# Designing an antibody against dihydroneopterin aldolase

Target, dihydroneopterin aldolase: MSTSHSEAIEALLSTGGSASSLFLEGAIRHVDVGVHEHEQGSLQRVMFDIHVVVDDSRPSNDSIDQVLDYEYLVYSLDRVVAMNRPSLLETLVTRLMDEVIAPAEVLAASVSVSKLDVTDDDSRLGCTLTRVK

Starting antibody Fv, heavy and light chains: VH: DVQLQESGPSLVKPSQTLSLTCSVTGDSITSRFWSWIRKFPGNRLEYMGFVSFSGKTYYNPSLKSRISITRDTSKNQYYLDLNSVTTEDTATYYCANLFLEYWGQGTLVTVSA VL: DIVLTQSPATLSVTPGNSVSLSCRASQSVSEYFHWYQQKSHESPRLLIKYVSQSVSGIPSRFSGSGSGTDFTLSINSVETEDFGMYFCQQDKNRPFTFGGGTKLEIK

Structure prediction before any mutation:
């Protein structure tokens, strides 16, 4: 359980409302990222974690085209991965946050990006962004 | 490579339902979001809606009461139904993926009495 | 709805010259902005994605620039095969919208 999930729950508690959460964890993509010469032009394994807190207090007769689900998270990830190569992981995490927090029903989100090919061991290097609307 | 092909009638009478099929090859329709777009006489393009991996839909609010997008995963096809058409629905209809990278060839549908 | 306004409506050019096509959004679309070409009797073709990213199979004479609300498609040394309609498109906010188009024609 990542600290980003705990932070999303804390944001819910501070609003005093009712909400549900959706997540995509451990999604791996091959991404060209980084500033070092040995990183340029080669794809690296990057792991993504996305957690969103969604307002479930909407009326039952709301439009079905506003229903948020796992498919939106996958869409958001693949869209961000398709954009211009970022030099920094922070740029990548910010792009993904901007995408996943955009729907009106999203109250808060936590997004993590980790490079998996940093060293010869199982070390990971990444950053996390948490945002409350 | 992904290919899309629209099919359906070229002439529909007012008040009827316009029904089109998009046949997809080179990919499973459950692996992507799929869209319908139309182009009116005078070169105005309108994004109509999409269907998701699991069959959930989004419709342009301008069409919401009249549009239905469905699919048949066993035939690898998805469909457009536009109800209660008028002559203003005369357009070339295209199927495409969500990111509008792959487009069908388009099919002209004329609505007239 | 985000309105995309393209200018000019028609652009006449002699092959070999360079041109720029303009598109303005009624509010920021960030980088969620794309250019399409449509020749007579053909489907739209993606030319430039995310403001300035090249697309496989598109000649390098096509390039995009801009940010936020103001965007430009540049065609360096127009060829006769480039004549047709050009559309901008945003997918930042639903409904996704297109510009009204610029017709590129021979002078």
């Amino acid at each position: 359980m990542s600290t980003s999930h705990s932070e999303a729950i804390e944001a819910l508690l501070s609003t005093g409302g009712s909400a549900s959460s959706l997540f995509l964890e451990g999604a791996i993509r091959h991404v060209d990222v980084g500033v070092h010469e040995h990183e340029q032009g080669s794809l690296q394994r990057v792991m993504f974690d996305i957690h969103v807190v969604v307002d479930d207090s909407r009326p039952s007769n709301d439009s079905i085209d506003q229903v948020l689900d796992y498919e939106y998270l996958v869409y958001s990830l693949d869209r961000v991965v398709a954009m211009n190569r970022p030099s920094l992981l922070e740029t990548l995490v910010t792009r993904l946050m901007d995408e996943v927090i955009a729907p009106a029903e999203v109250l808060a989100a936590s997004v993590s990006v980790s490079k998996l090919d940093v060293t010869d061991d199982d070390s990971r290097l990444g950053c996390t962004l948490t945002r409350v609307k | 490579d992904v290919q899309l092909q629209e099919s359906g009638p070229s002439l529909v009478k007012p008040s009827q339902t316009l029904s089109l099929t998009c046949s997809v090859t080179g990919d499973s329709i459950t692996s992507r979001f799929w869209s319908w777009i139309r182009k009116f006489p005078g070169n105005r393009l309108e994004y109509m809606g999409f269907v998701s991996f699991s069959g959930k839909t989004y419709y342009n609010p301008s069409l919401k009461s009249r549009i239905s997008i469905t699919r048949d995963t066993s035939k690898n096809q998805y469909y457009l139904d536009l109800n209660s058409v008028t002559t203003e629905d005369t357009a070339t209809y295209y199927c495409a993926n969500l990111f509008l990278e792959y487009w069908g060839q388009g099919t002209l549908v004329t609505v007239s009495a | 709805d985000i309105v995309l306004t393209q200018s000019p409506a028609t652009l006449s050019v002699t092959p070999g010259n360079s041109v720029s096509l303009s598109c303005r959004a009624s509010q920021s679309v960030s980088e969620y902005f794309h250019w399409y070409q449509q020749k007579s009797h053909e489907s739209p073709r993606l030319l430039i994605k995310y403001v300035s990213q090249s697309v496989s199979g598109i000649p390098s004479r096509f390039s995009g620039s801009g940010s936020g609300t103001d965007f430009t498609l540049s065609i360096n040394s127009v060829e006769t095969e480039d004549f047709g309609m050009y559309f901008c498109q945003q997918d930042k906010n639903r409904p996704f919208t297109f510009g009204g188009g610029t017709k590129l024609e021979i002078k």

The site is a largely helical surface of the target. The heavy chain starts around target E71, V74 and Y75, and the light chain around target R79, E99 and the loop bearing M83 and N84. Numbering is sequential along each chain.

All structures and binding outcomes here are computed, not measured. Each design edits the working design, the best so far, and is compared with it.

## The light chain and the M83 loop

Design 1 changes light E to Y at position 31, where the glutamate lies against target M83. Predicted affinity is much higher, and this becomes the working design. The tyrosine also meets M83, and an aromatic ring probably suits that nonpolar side chain better than a carboxylate does. Elsewhere, heavy F33 gains target V74 and heavy F53 gains target Y70, although heavy F53 and S54 lose backbone hydrogen bonds to target E71, and heavy R32 nears the like charge of target R29.

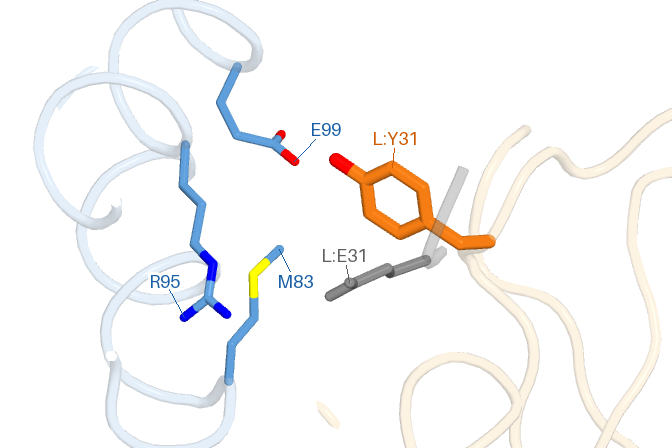
Light E to Y at position 31 beside target M83, R95 and E99, with the old side chain gray, the new one orange and the target blue. Each close-up shows one of several predicted models, with close polar atoms joined by dashes; the text counts only contacts that most of the models share.

Design 2 makes three light edits: Q to N at position 53, S to L at 54 and R to K at 94. Light Q53 and S54 hydrogen-bond to target N84, while R94 grazes target Y75. The combination is predicted to impair binding and is dropped. Light N53 still touches N84, L54 has no lasting contact, and K94 only brushes target D65 and Y75. Hydrogen bonds to N84 vanish from light positions 49, 53 and 54, a plausible cause.

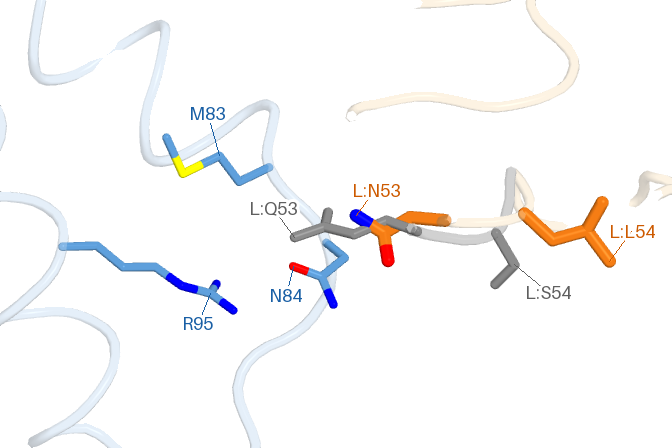
Light Q to N at position 53 and S to L at 54, with target M83, N84 and R95.

Design 3 changes heavy R to G at position 32, light Y to G at 50 and light D to L at 91. Heavy R32 sits near target R29, light Y50 rests against target R79 and M83, and light D91 forms a salt bridge with R79. This design is more likely to bind, by the model, and all three edits enter the working design.

Heavy G32 makes no contact, removing a likely repulsion. Light G50 hydrogen-bonds through its backbone to target N84. Light L91 trades the salt bridge for contact with M83, keeping a backbone hydrogen bond to R79. Heavy F99 also gains target A82, and light Y31 gains target R95. A closer fit around the loop may help, but no single edit can take the credit.

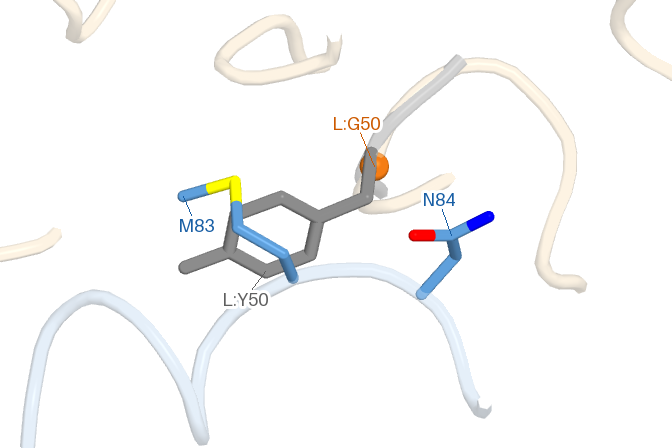
Light Y to G at position 50 near target M83 and N84, with the old binder laid onto the new pose.

## Heavy CDR2 and light position 50

Design 4 changes heavy S to R at position 54, heavy K to F at 56 and light G to T at 50. The old residues hydrogen-bond to target E71, form a salt bridge with target D69 and hydrogen-bond to target N84, respectively. It is expected to be a much weaker binder. Heavy R54 lies against target Y70 and E71, heavy F56 touches E71, and light T50 bonds to the backbone of target M83. Losing the original polar contacts, or crowding the loop, could be responsible.

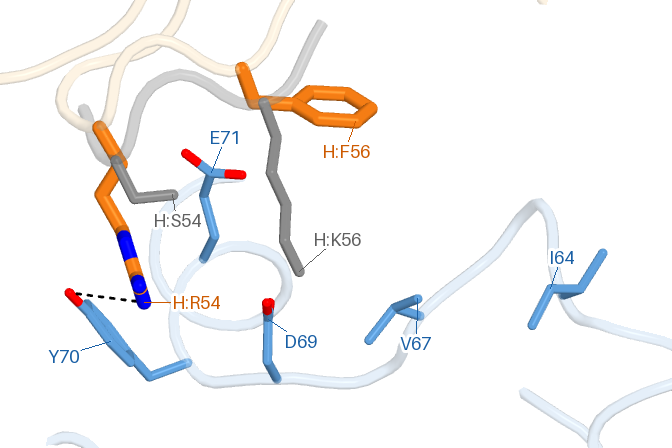
Heavy S to R at position 54 and K to F at 56, with target I64, V67, D69, Y70 and E71.

Design 5 changes only light G to H at position 50, where the backbone bonds to target N84. Predicted affinity is far lower. The model cannot place the antibody reliably, so new contacts are unknown. The close approach to the loop probably leaves no room for a ring.

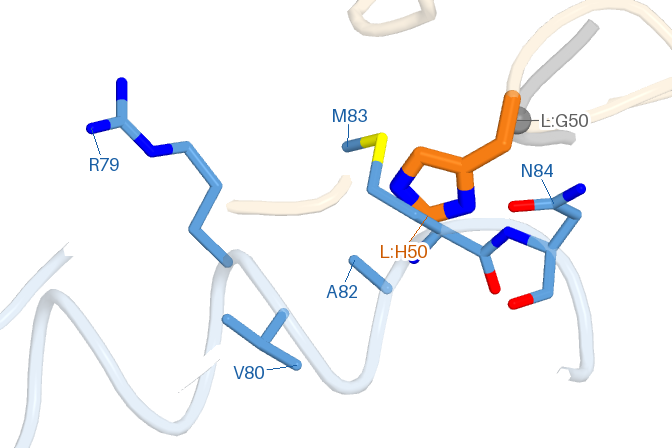
Light G to H at position 50, laid onto the earlier pose beside target R79, V80, A82, M83 and N84.

Design 6 changes heavy F to L at position 50, whose ring meets target Y75. The edit is predicted to impair binding. Leucine makes no lasting target contact, and light K49 loses target M83. The smaller side chain apparently cannot reach Y75.

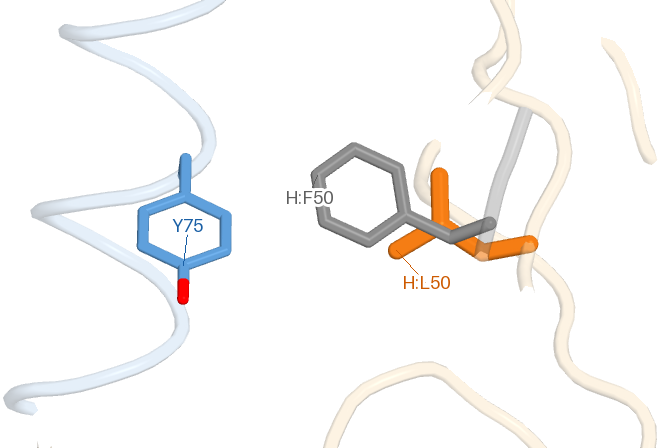
Heavy F to L at position 50, with target Y75.

Design 7 changes heavy F to R at position 53, light G to Y at 50 and light L to T at 91. Heavy F53 covers target Y70, E71 and V74, light G50 bonds to target N84, and light L91 touches target R79 and M83. By the model, it is much less likely to bind, and no trustworthy arrangement emerges. Two nonpolar side chains turn polar while bulk returns beside the loop, and any of these changes might contribute.

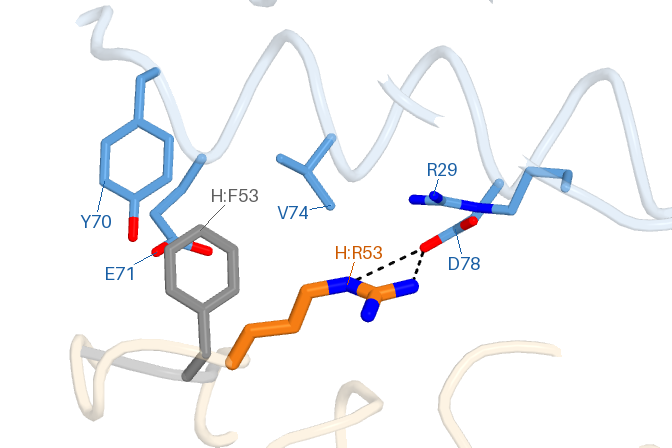
Heavy F to R at position 53, with target R29, Y70, E71, V74 and D78.

## The CDR3 loops and their neighbors

Design 8 makes three light edits: Y to D at position 31, G to Y at 50 and L to D at 91. Light Y31 touches target M83 and R95, G50 bonds to target N84, and L91 meets target R79 and M83. Predicted affinity falls sharply. Light D31 loses contact, Y50 lies against R79 and M83 again, and D91 keeps the backbone bond to R79 without recovering the salt bridge. Replacing nonpolar neighbors of M83 with acids probably contributes.

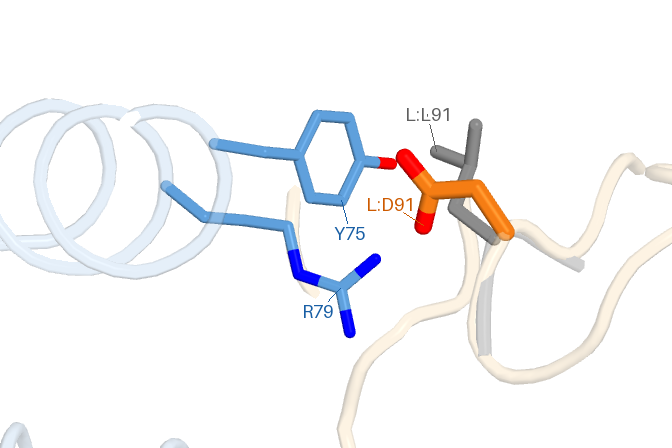
Light L to D at position 91 with target Y75 and R79, the old binder laid onto the new pose.

Design 9 changes heavy F to L at position 99, where the ring spans target Y75, D78, R79 and A82. A weaker binder is expected. Leucine keeps only R79 and A82, and light K49 and L91 lose target M83. It seems to cover too little of the helix, with nothing to compensate.

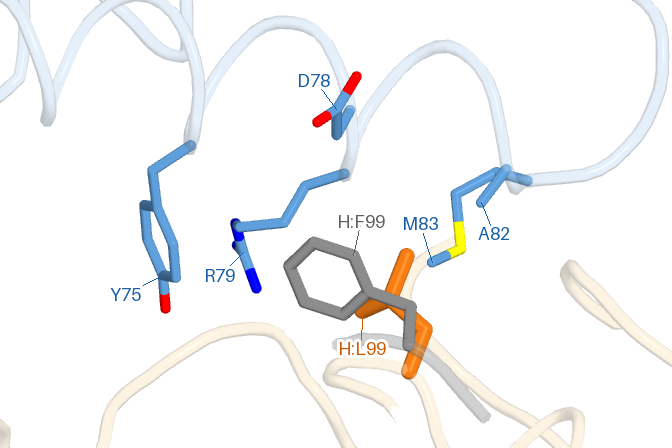
Heavy F to L at position 99, with target Y75, D78, R79, A82 and M83.

Design 10 changes heavy F to N at position 99, light Y to I at 31 and light F to W at 96. Heavy F99 spans that same helix, light Y31 touches target M83 and R95, and light F96 skims target Y75. Predicted affinity is about the same, so the working design stays. Heavy N99 touches target A82 and bonds to the backbone of target D78, light I31 keeps the tyrosine's partners, and light W96 settles against Y75. The new contacts may offset the lost ring.

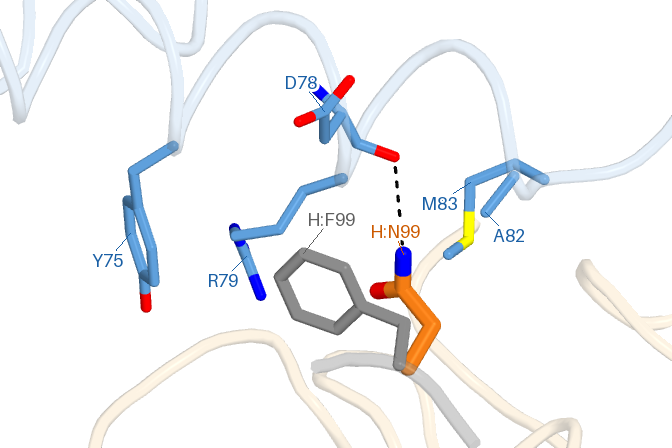
Heavy F to N at position 99, with target Y75, D78, R79, A82 and M83.

## Around target N84, E71 and Y75

Design 11 changes light G to L at position 50, the backbone partner of target N84. This edit is predicted to impair binding severely, and the modelled placement is too uncertain to read. Since nonpolar leucine fares like histidine, size is a likelier problem than polarity.

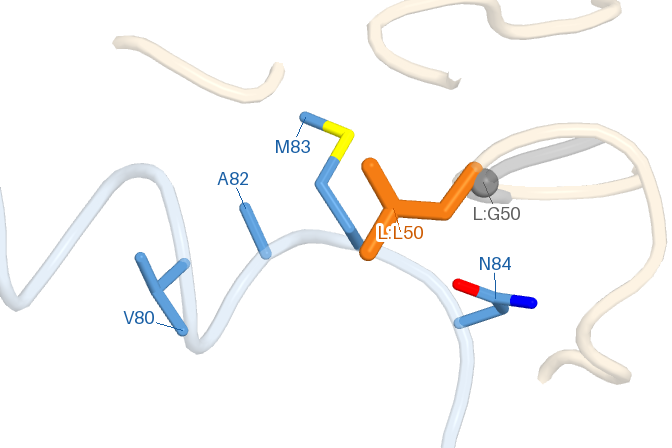
Light G to L at position 50, laid onto the earlier pose beside target V80, A82, M83 and N84.

Design 12 changes heavy S to M at position 54, which bonds to target E71 through both side chain and backbone. Predicted affinity is essentially unchanged, and the edit is not kept. Methionine retains the backbone bond and rests against target Y70 and E71, perhaps making up for the missing hydroxyl.

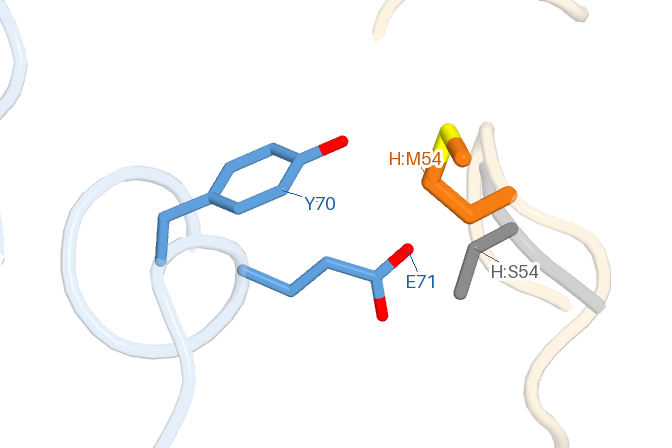
Heavy S to M at position 54, with target Y70 and E71.

Design 13 changes heavy F to V at position 50, light Y to F at 32 and light R to D at 94. Heavy F50 meets target Y75, which light R94 grazes, while light Y32 touches target R79 and M83 and hydrogen-bonds to target E99. The result is less likely to bind, by the model. Heavy V50 and light D94 make no lasting contact, and light F32 loses E99, although heavy Y58 gains a bond to target E71. Losing Y75 echoes design 6, so the missing hydroxyl's share is unclear.

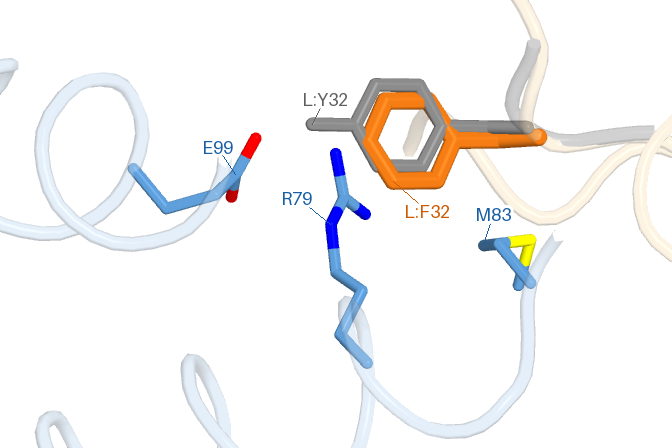
Light Y to F at position 32, with target R79, M83 and E99.

Design 14 changes heavy S to A at position 54, light Y to L at 31 and light G to M at 50. The old residues contact target E71, target M83 and R95, and target N84, respectively. It is expected to be a far weaker binder, with no dependable modelled complex. Light M50 is the main suspect, given designs 5 and 11, but is not isolated.

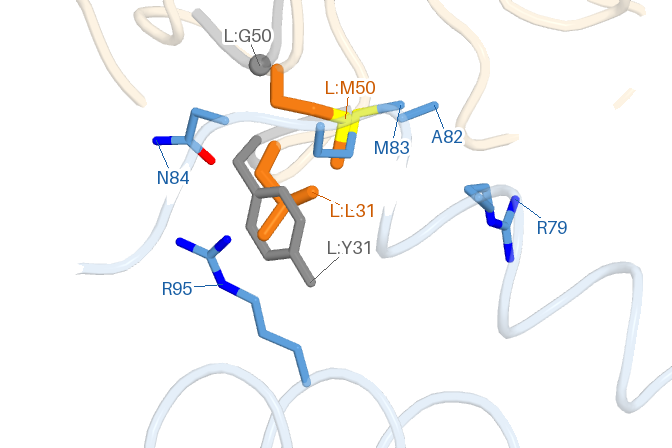
Light Y to L at position 31 and G to M at 50, laid onto the earlier pose beside target R79, A82, M83, N84 and R95.

Design 15 changes heavy F to Y at position 33, heavy F to W at 99 and light F to L at 96. Heavy F33 touches target E71, V74 and Y75, heavy F99 spans target Y75, D78, R79 and A82, and light F96 brushes Y75. Predicted affinity is lower. Heavy W99 keeps its predecessor's partners, heavy Y33 bonds to the Y75 backbone but loses E71 and V74, and light L96 loses contact. Heavy F53 also leaves target Y70, suggesting a poorer fit along the helix.

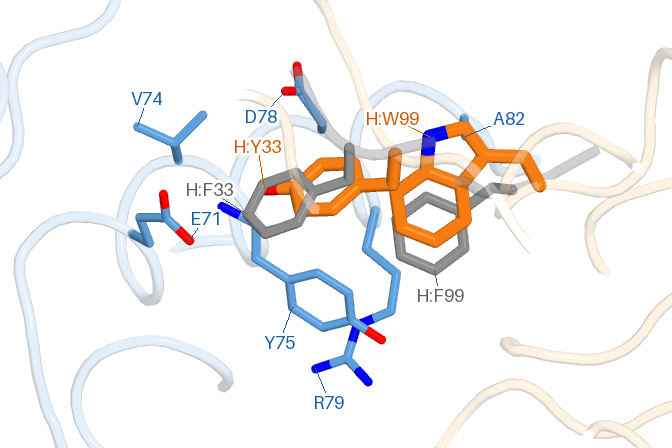
Heavy F to W at position 99 and F to Y at 33, with target E71, V74, Y75, D78, R79 and A82.

## What this target wants

Design 3 is the best overall, carrying light Y31, G50 and L91 and heavy G32. Its predicted affinity is much higher than the starting antibody's, with moderate confidence in the modelled interface.

Final sequences: VH: DVQLQESGPSLVKPSQTLSLTCSVTGDSITSGFWSWIRKFPGNRLEYMGFVSFSGKTYYNPSLKSRISITRDTSKNQYYLDLNSVTTEDTATYYCANLFLEYWGQGTLVTVSA VL: DIVLTQSPATLSVTPGNSVSLSCRASQSVSYYFHWYQQKSHESPRLLIKGVSQSVSGIPSRFSGSGSGTDFTLSINSVETEDFGMYFCQQLKNRPFTFGGGTKLEIK

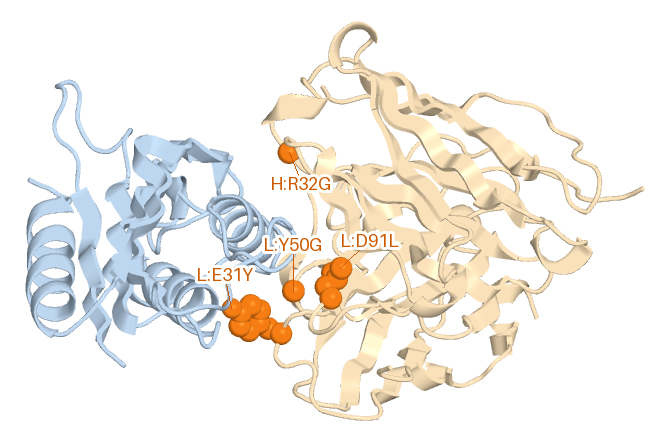
The final complex, with the target pale blue, the binder pale orange and side chains that differ from the start as orange spheres.

Around target M83, the predictions favor uncharged, largely nonpolar side chains: tyrosine at light 31, possibly isoleucine, and leucine at light 91, though that edit is never tested alone. They most clearly favor keeping glycine at light 50, beside target N84.

Along the target helix from Y70 to A82, they favor phenylalanine at heavy 50 and 99 and, on less direct evidence, at heavy 33 and 53. Heavy 54 accepts serine or methionine. The better designs also keep polar partners at the edges: heavy K56 for target D69, light Q53 for the N84 loop and light Y32 for target E99.

The predictions argue against bulk at light 50, acids near target M83, and smaller aliphatic replacements for the heavy-chain rings on target Y75. More tentatively, they disfavor a positive charge at heavy 32, near target R29.